Biochemist: The target is a PKD domain-containing protein from Methanococcoides vulcani, possibly just part of it, and the binder is an antibody Fv.

Target sequence: YTVNLTVSNGNGTDTQIKTNYITVIESVMPVADFTANVTEGIAPLTVAFTDNSTDAISWAWDIDDNGTVDYTTQNPVHTYTIPGLYTVNLTVSNGNGTDTKTITDYITVIEPVMPVADFTANVTEGIAPLTVA

Starting design: VH: EVQLQESGPSLVKPSQTLSLTCSVTGDSVSSAQYSWIRKFPGNKLEYMGYIDHDGDTYYHPSLKSRISITRDTSKNQHYLQLSSVTTEDTATYYCANTKRGYWGEGTLVTVSA VL: DIVLTQSPATLSVTPGDSVSLSCRASQSVDVKLHWYQQKSHESPRLLIKYVNQLQSGIPSRFSGSGSGTDFTLSINSVETEDFGMYFCQQTKSLPYTFGGGTKLEIK

Backbone model:
């Protein structure tokens, strides 16, 4: 930018021109972005989150949307032990501001389905007396 | 509370483009995955595709040459376009967040000369 | 595509009966099998996710079982509001697919 400063008083006017006097340093707001290595699985589910933010210098992860920051590392790893749908928030910051990305119901943790034992109700071996099905 | 509502024409002529809107309240279209599903006469359901939180799409292979799913985050809407329709595209069209089981009311679209 | 075959196509019952609806997959879907109910002039209602995960607001008379290729939706003591169509859906592999449905109707 070129800056023209004109000052005046009752006696006259003075103008100074400074070419490139102000170097505009890009005021870049950070942009939150992230991915996960898996988004669905049976508990316990271990998820590695990858930060894809631009212009970020700090990270705050809320991996279950409970309002509490769970991690401040750039690429956290979390293990979900309770089945459910989990919303994940990443808030990033730099000297110019903050940005938050929220992915609703991003991680699906499935309750394990207990297999029916391959043990039948038909008794093919037993000790008398027996109840036969 | 998340609500979804489909809107658009109920009658489309063959070879035209079917265009539907899904309006979402109670959630952001850019924070979750949203799907389009259709139900044909005779109760056959077909999963048509989705748009995810990043705006990336998946389309059913049989529709891939004719389908487009897009969104407008400022209006909190997502859209279905299906080109070159035939009478075989007559169906009730639903938008949905299937992870939560949220479905719109559905809109019947008839393709007829 | 994974084909889901539902049987029977129609089940006629009296309120109070207990019923089982079958969904069979053409290949394993692991536990990624879900159940929907659809009544006339309504949208599909998610009943059960992941074989046996009963959804909020769904009565406990509904339950699900199975794994791999063979799955069952059970309704203990059918009530009059339960009549309608029931669909299974798999989400193991894209494209996701639905079964052809079972119509539960009053006898």
């Amino acid at each position: 930018y070129t800056v023209n400063l004109t000052v005046s008083n009752g006696n006259g006017t003075d103008t100074q021109i400074k070419t490139n006097y102000i170097t505009v340093i890009e005021s870049v707001m950070p942009v939150a972005d992230f991915t996960a290595n898996v988004t669905e699985g049976i508990a316990p589910l271990t998820v590695a989150f990858t930060d894809n933010s631009t212009d970020a210098i700090s990270w705050a992860w809320d991996i279950d949307d409970n309002g509490t920051v769970d991690y401040t590392t750039q690429n956290p790893v979390h293990t979900y032990t309770i089945p459910g749908l989990y919303t994940v928030n990443l808030t990033v910051s730099n000297g110019n501001g903050t940005d938050t990305k929220t992915i609703t119901d991003y991680i699906t943790v499935i309750e394990p389905v207990m297999p029916v034992a391959d043990f039948t109700a038909n008794v093919t071996e037993g000790i008398a007396p027996l109840t036969v099905a | 509370e998340v609500q979804l509502q489909e809107s658009g024409p109920s009658l489309v002529k063959p070879s035209q483009t079917l265009s539907l809107t899904c309006s979402v309240t109670g959630d952001s279209v850019s924070s979750a995955q949203y799907s389009w599903i259709r139900k044909f006469p005779g109760n056959k359901l077909e999963y048509m595709g989705y748009i995810d939180h990043d705006g990336d799409t998946y389309y059913h292979p049989s529709l891939k040459s004719r389908i487009s799913i897009t969104r407008d985050t400022s209006k909190n809407q997502h859209y279905l376009q299906l080109s070159s329709v035939t009478t075989e595209d007559t169906a009730t069209y639903y938008c949905a967040n299937t992870k939560r089981g949220y479905w719109g009311e559905g809109t019947l679209v008839t393709v007829s000369a | 595509d994974i084909v889901l075959t539902q049987s029977p196509a129609t089940l006629s019952v009296t309120p109070g009966d207990s019923v089982s609806l079958s969904c069979r997959a053409s290949q394993s879907v692991d536990v990624k099998l879900h159940w929907y109910q659809q009544k006339s002039h309504e949208s599909p209602r998610l009943l059960i996710k992941y074989v046996n995960q009963l959804q909020s607001g769904i009565p406990s008379r509904f339950s699900g079982s199975g794994s791999g290729t063979d799955f069952t939706l059970s309704i203990n003591s059918v009530e009059t509001e339960d009549f309608g169509m029931y669909f299974c859906q798999q989400t193991k592999s894209l494209p996701y697919t639905f079964g052809g449905g079972t119509k539960l109707e009053i006898k």

Where do they meet?

Structural biologist: All structures and binding changes here come from computational prediction, not laboratory measurement. With each chain numbered sequentially, the heavy-chain loops sit along target residues Lys101 to Tyr106 and nearby Leu85. The light-chain loops face the target's Glu40 and its stretch from Thr108 to Val113.

Biochemist: Is weaker binding predicted from changing heavy-chain arginine 100 to glutamine?

Structural biologist: Yes, far weaker binding is predicted. In CDR-H3, Arg100 lies against target Leu85 and forms a salt bridge with target Asp105. Glutamine is shorter and neutral, so losing that pairing is a plausible cause, though the mutant cannot be placed reliably. Arginine stays.

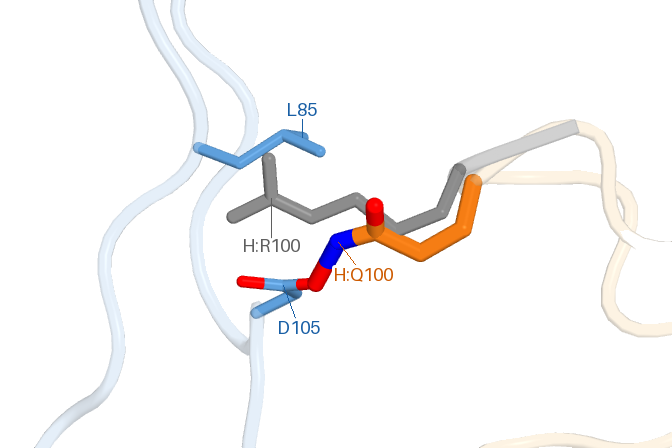
Heavy-chain arginine 100 (gray) to glutamine (orange), with target Leu85 and Asp105 in blue. Only one of the repeated predictions is pictured each time, with dashes for its possible hydrogen bonds; the text counts only contacts that most of the models share.

Biochemist: Does changing heavy-chain lysine 99 to phenylalanine tighten the hold?

Structural biologist: Seemingly not; the predicted grip loosens greatly. This CDR-H3 lysine donates a hydrogen bond to the backbone of target Asp105, which a phenyl ring cannot do. No dependable pose emerges, and lysine is kept.

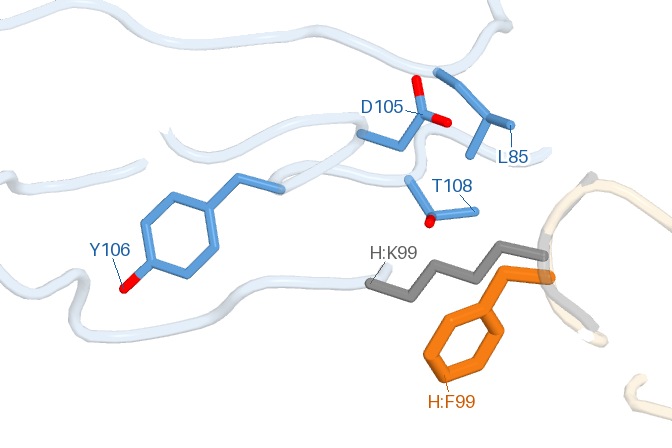
Heavy-chain lysine 99 to phenylalanine, overlaid on the earlier pose, with target Leu85, Asp105, Tyr106 and Thr108.

Biochemist: With light-chain asparagine 52 to arginine, would the binder hold on more firmly?

Structural biologist: Yes, more firmly, as modelled. Asn52, in CDR-L2, only grazes target Val113. The longer arginine forms a salt bridge with target Glu111, hydrogen-bonds to the backbone of target Pro112 and rests against target Met114. Its reach probably helps, and this becomes the best design so far.

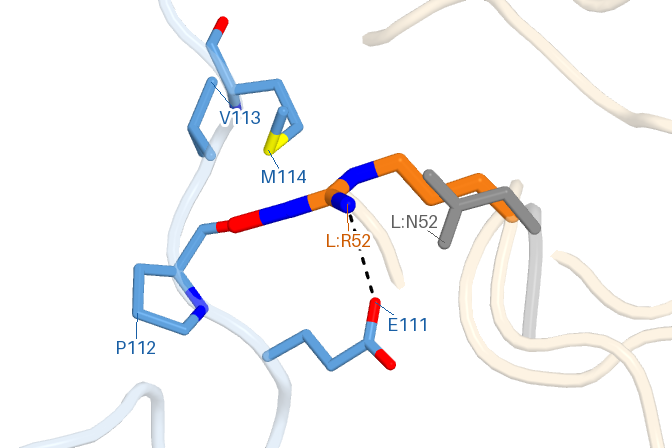
Light-chain asparagine 52 to arginine, with target Glu111 through Met114.

Biochemist: Would one expect light-chain arginine 52 to glutamine to weaken that design's binding?

Structural biologist: No, comparable binding is expected. The salt bridge goes, as does light-chain Gln53's hydrogen bond to the target Glu111 backbone. But glutamine keeps the bond to target Pro112, and both it and light-chain Val31 gain contact with target Val113. The charge therefore looks dispensable, although arginine is carried forward.

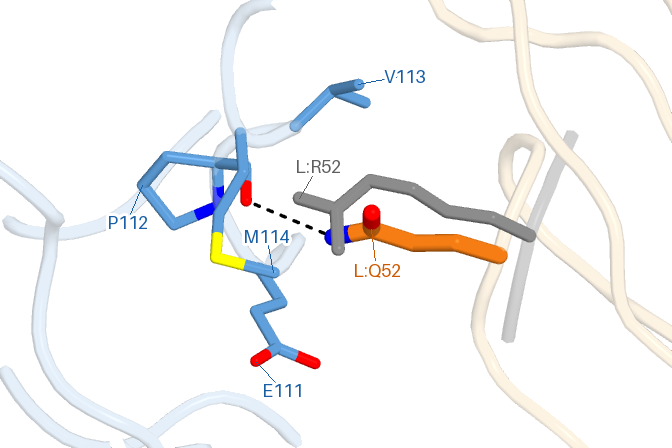
Light-chain arginine 52 to glutamine, with target Glu111 through Met114.

Biochemist: Does heavy-chain lysine 99 to isoleucine give a tighter grip?

Structural biologist: Seemingly not; the computed grip is far looser, with no trustworthy pose. Like phenylalanine, isoleucine has no side-chain donor for the backbone of target Asp105, suggesting that hydrophobic bulk cannot replace that hydrogen bond.

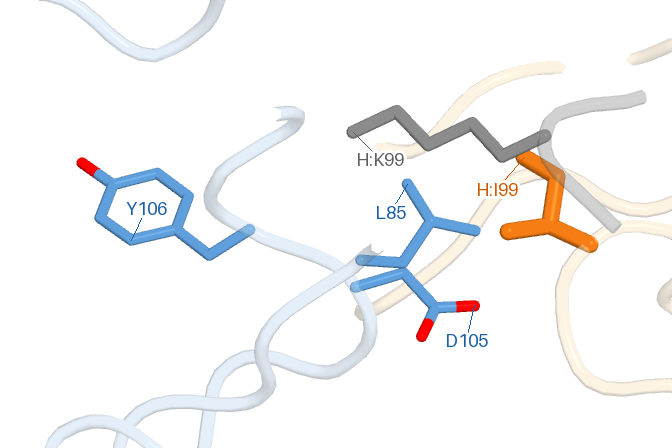
Heavy-chain lysine 99 to isoleucine, with target Leu85, Asp105 and Tyr106.

Biochemist: Would the hold be firmer with heavy-chain alanine 32 to histidine?

Structural biologist: No, it is predicted to be less firm. Ala32, in CDR-H1, sits against target Thr104, while histidine touches both that residue and target Asp105. The added contact doesn't explain the loss; perhaps a small side chain fits more comfortably. Alanine remains.

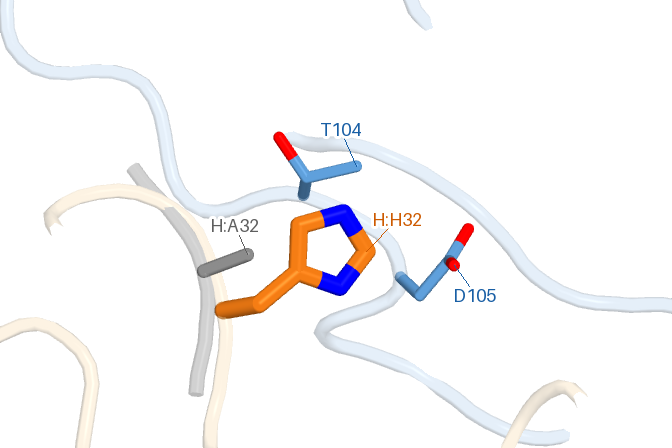
Heavy-chain alanine 32 to histidine, with target Thr104 and Asp105.

Biochemist: Is weaker binding expected from light-chain tyrosine 50 to arginine?

Structural biologist: Yes, much weaker binding is predicted. This CDR-L2 tyrosine hydrogen-bonds to target Glu40 and lies across it and target Thr108 and Ile110. Arginine could in principle pair with the glutamate, but the mutant has no reliable placement. Charge apparently cannot stand in for the ring and hydroxyl.

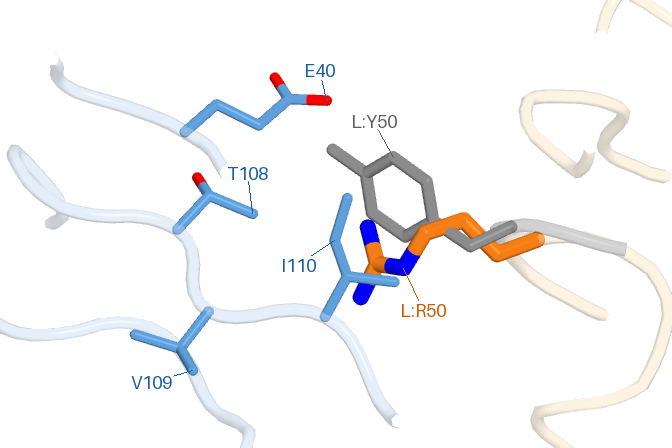
Light-chain tyrosine 50 to arginine, with target Glu40 and Thr108 through Ile110.

Biochemist: Does the heavy-chain aspartate 54 to tryptophan mutant hold on more tightly?

Structural biologist: Seemingly not; its modelled grip loosens. Asp54, in CDR-H2, forms a salt bridge with target Lys101 but sits near the like-charged target Asp33. Tryptophan hydrogen-bonds to that aspartate and contacts target Thr35, Ile103 and Tyr106. Meanwhile, target Thr104 gains a backbone hydrogen bond from heavy-chain Ser31 and loses touch with heavy-chain Ala32. The new contacts may not repay the lost salt bridge, and aspartate stays.

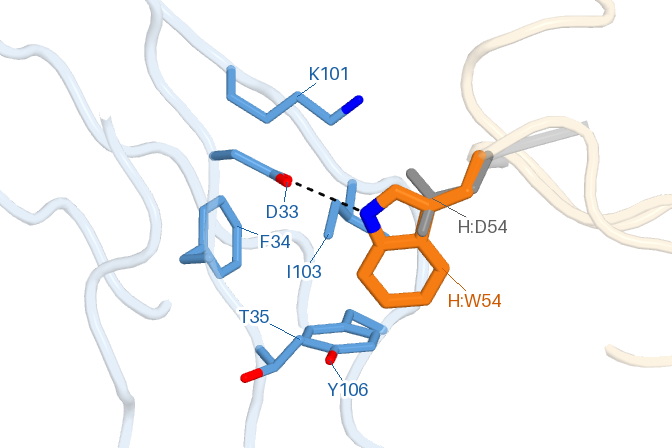
Heavy-chain aspartate 54 to tryptophan, with target Asp33, Thr35, Lys101, Ile103 and Tyr106.

Biochemist: With light-chain glutamine 53 to threonine, would the binder hold more firmly?

Structural biologist: No, about as firmly as before, by prediction. Gln53, in CDR-L2, leans on target Glu111 and hydrogen-bonds to its backbone. Threonine also touches and hydrogen-bonds to that residue, so either polar side chain seems adequate. Glutamine is retained.

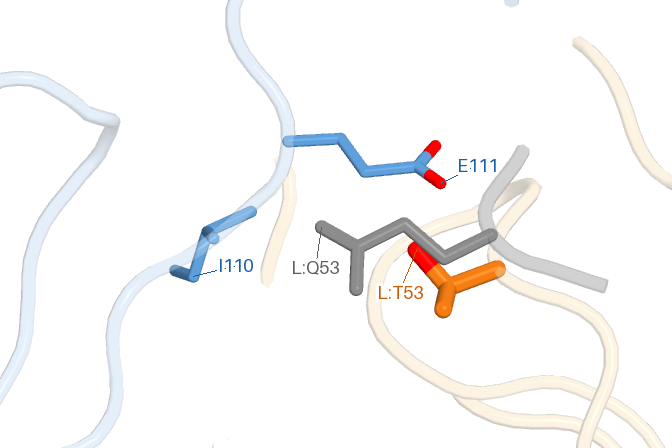
Light-chain glutamine 53 to threonine, with target Ile110 and Glu111.

Biochemist: Would one expect light-chain lysine 32 to phenylalanine to bind less well than the best design so far?

Structural biologist: Yes, weaker binding is expected. This CDR-L1 lysine forms a salt bridge with target Glu40. Phenylalanine rests against target Glu40 and Ile110, but offers the carboxylate no countercharge, which is probably the cost. Heavy-chain Ala32 also loses contact with target Thr104.

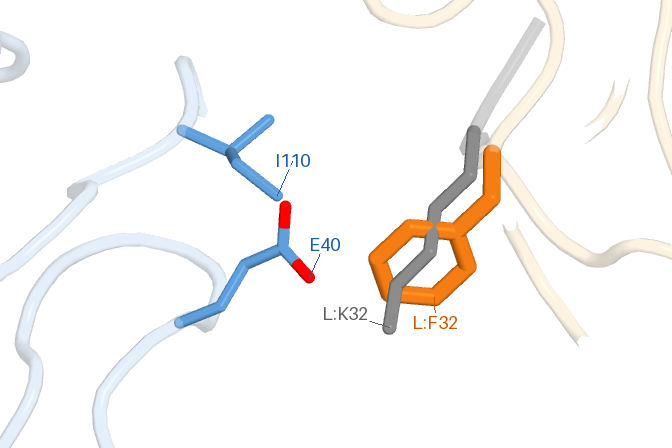
Light-chain lysine 32 to phenylalanine, with target Glu40 and Ile110.

Biochemist: Does light-chain arginine 52 to tryptophan tighten the grip?

Structural biologist: Seemingly not; the predicted grip slackens. Arginine's contacts with target Glu111, Pro112 and Met114 give way to contact with target Pro129, and light-chain Gln53 disengages from target Glu111. The bulky ring seems less suited to this loop than flexible, polar arginine or glutamine.

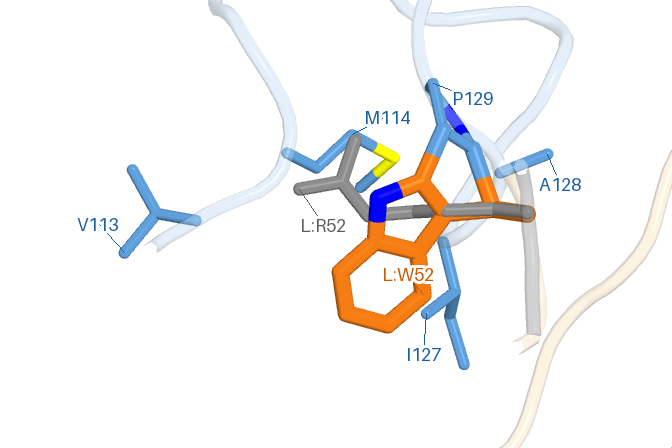
Light-chain arginine 52 to tryptophan, with the old binder overlaid on the new pose near target Val113, Met114 and Pro129.

Biochemist: Would light-chain tyrosine 50 to asparagine make the hold firmer?

Structural biologist: No, far less firm, as computed. Asparagine still touches target Ile110 but loses target Glu40 and Thr108, and light-chain Gln53 parts from target Glu111. It is probably too short to span the surface that tyrosine covers.

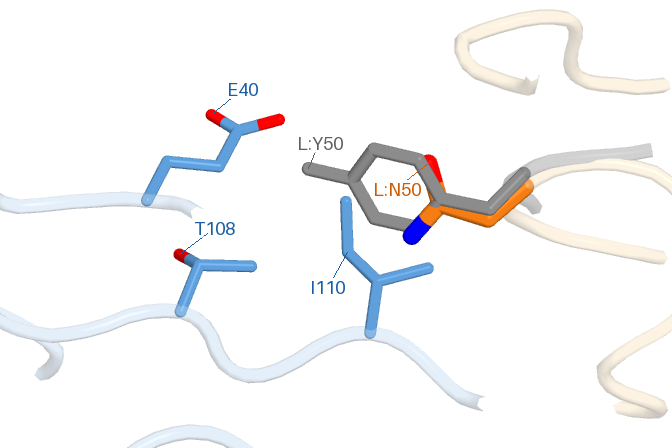
Light-chain tyrosine 50 to asparagine, with target Glu40, Thr108 and Ile110.

Biochemist: Is weaker binding predicted for heavy-chain aspartate 27 to glutamate?

Structural biologist: No, comparable binding is predicted. Asp27, in CDR-H1, just brushes target Thr104. Glutamate brings its negative charge near target Asp105, while heavy-chain Ser31 gains a backbone hydrogen bond to target Thr104. These effects may be small or may cancel, and the substitution is not kept.

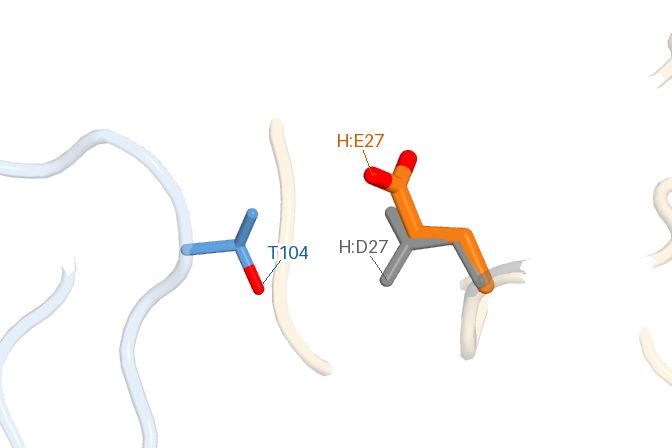
Heavy-chain aspartate 27 to glutamate, with target Thr104.

Biochemist: Does the light-chain tyrosine 50 to alanine mutant hold on more tightly?

Structural biologist: Seemingly not; its modelled grip loosens. The binder adopts a different pose, with alanine against target Gly84 and Leu85 instead of tyrosine's partners, target Glu40, Thr108 and Ile110. That shift may be why the loss is smaller than with arginine or asparagine. Tyrosine stays.

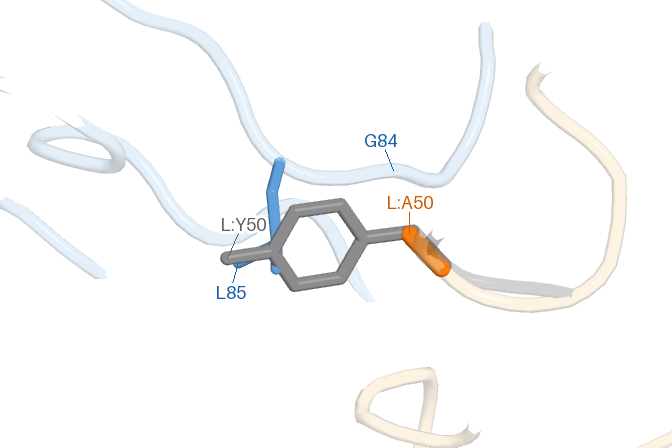
Light-chain tyrosine 50 to alanine, with the old binder overlaid on the new pose near target Gly84 and Leu85.

Biochemist: With light-chain lysine 32 to arginine, would the binder hold more firmly?

Structural biologist: No, about as firmly, according to the prediction. Both form the salt bridge with target Glu40. Taken with the phenylalanine mutant, this suggests that positive charge matters more here than exact shape. Lysine remains.

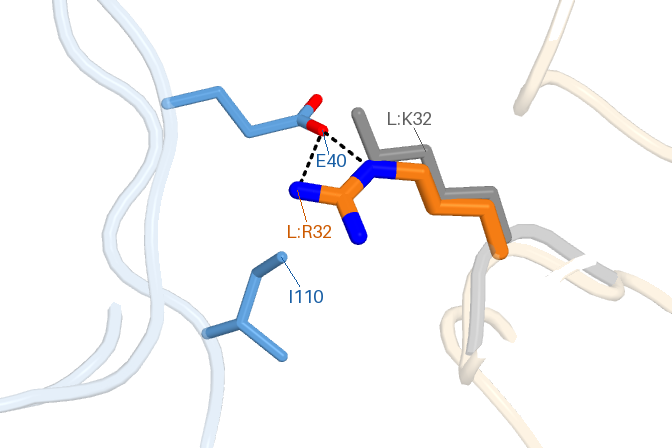
Light-chain lysine 32 to arginine, with target Glu40 and Ile110.

Biochemist: Is weaker binding expected from light-chain lysine 92 to tyrosine?

Structural biologist: No, similar binding is expected. Neither residue at this CDR-L3 position makes lasting contact with the target, which probably explains the indifference. The best design so far is unchanged.

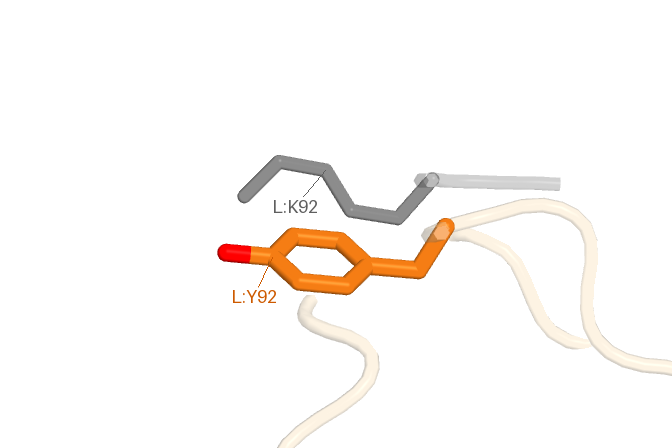
Light-chain lysine 92 to tyrosine, with no target residue close enough to draw.

Biochemist: Does heavy-chain serine 31 to threonine tighten the hold?

Structural biologist: Seemingly yes; a tighter hold is predicted. Ser31, in CDR-H1, has a backbone-to-backbone hydrogen bond with target Thr104 and a further hydrogen bond to the same residue. Threonine preserves these and also nestles against target Thr102. Its extra methyl group plausibly adds packing without sacrificing the hydroxyl, and the substitution is kept.

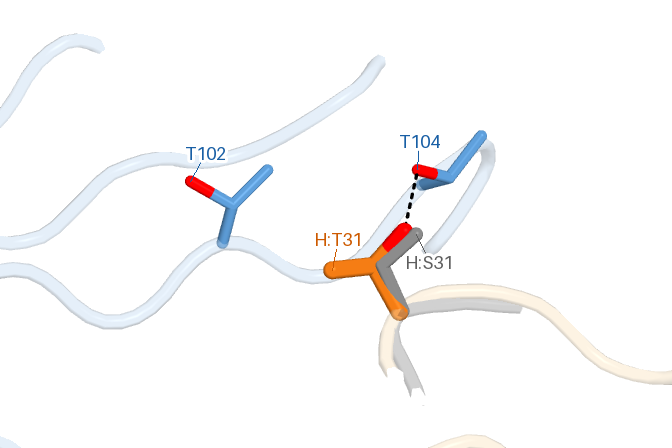
Heavy-chain serine 31 to threonine, with target Thr102 and Thr104.

Biochemist: Which design comes out best overall?

Structural biologist: The one combining light-chain asparagine 52 to arginine with heavy-chain serine 31 to threonine. It is predicted to bind far better than the start, with a confidently modelled interface.

Final design: VH: EVQLQESGPSLVKPSQTLSLTCSVTGDSVSTAQYSWIRKFPGNKLEYMGYIDHDGDTYYHPSLKSRISITRDTSKNQHYLQLSSVTTEDTATYYCANTKRGYWGEGTLVTVSA VL: DIVLTQSPATLSVTPGDSVSLSCRASQSVDVKLHWYQQKSHESPRLLIKYVRQLQSGIPSRFSGSGSGTDFTLSINSVETEDFGMYFCQQTKSLPYTFGGGTKLEIK

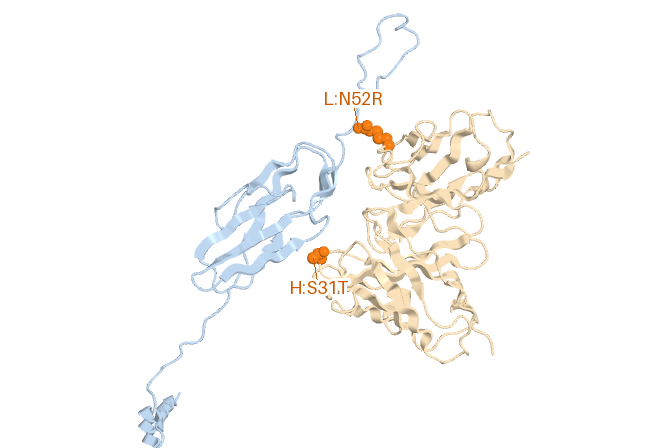
The whole final complex, with the target pale blue, the binder pale orange and the side chains that differ from the start as orange spheres.

Biochemist: So what does this target want from a binder?

Structural biologist: The predictions favor heavy-chain Lys99 and Arg100 engaging the backbone and carboxylate of target Asp105, and light-chain Tyr50 spanning target Glu40, Thr108 and Ile110. These positions appear to carry the interface. Complementary charges are also favored: lysine or arginine at light-chain 32 for target Glu40, and aspartate at heavy-chain 54 for target Lys101.

Around that core, they favor a long, flexible polar side chain at light-chain 52 that reaches the target Pro112 backbone, threonine at heavy-chain 31, and small alanine at heavy-chain 32. Light-chain 53 accepts glutamine or threonine. They argue against removing the tyrosine ring, neutralizing heavy-chain Arg100, or trading polar contacts for hydrophobic bulk, even when the larger residue touches more of the target.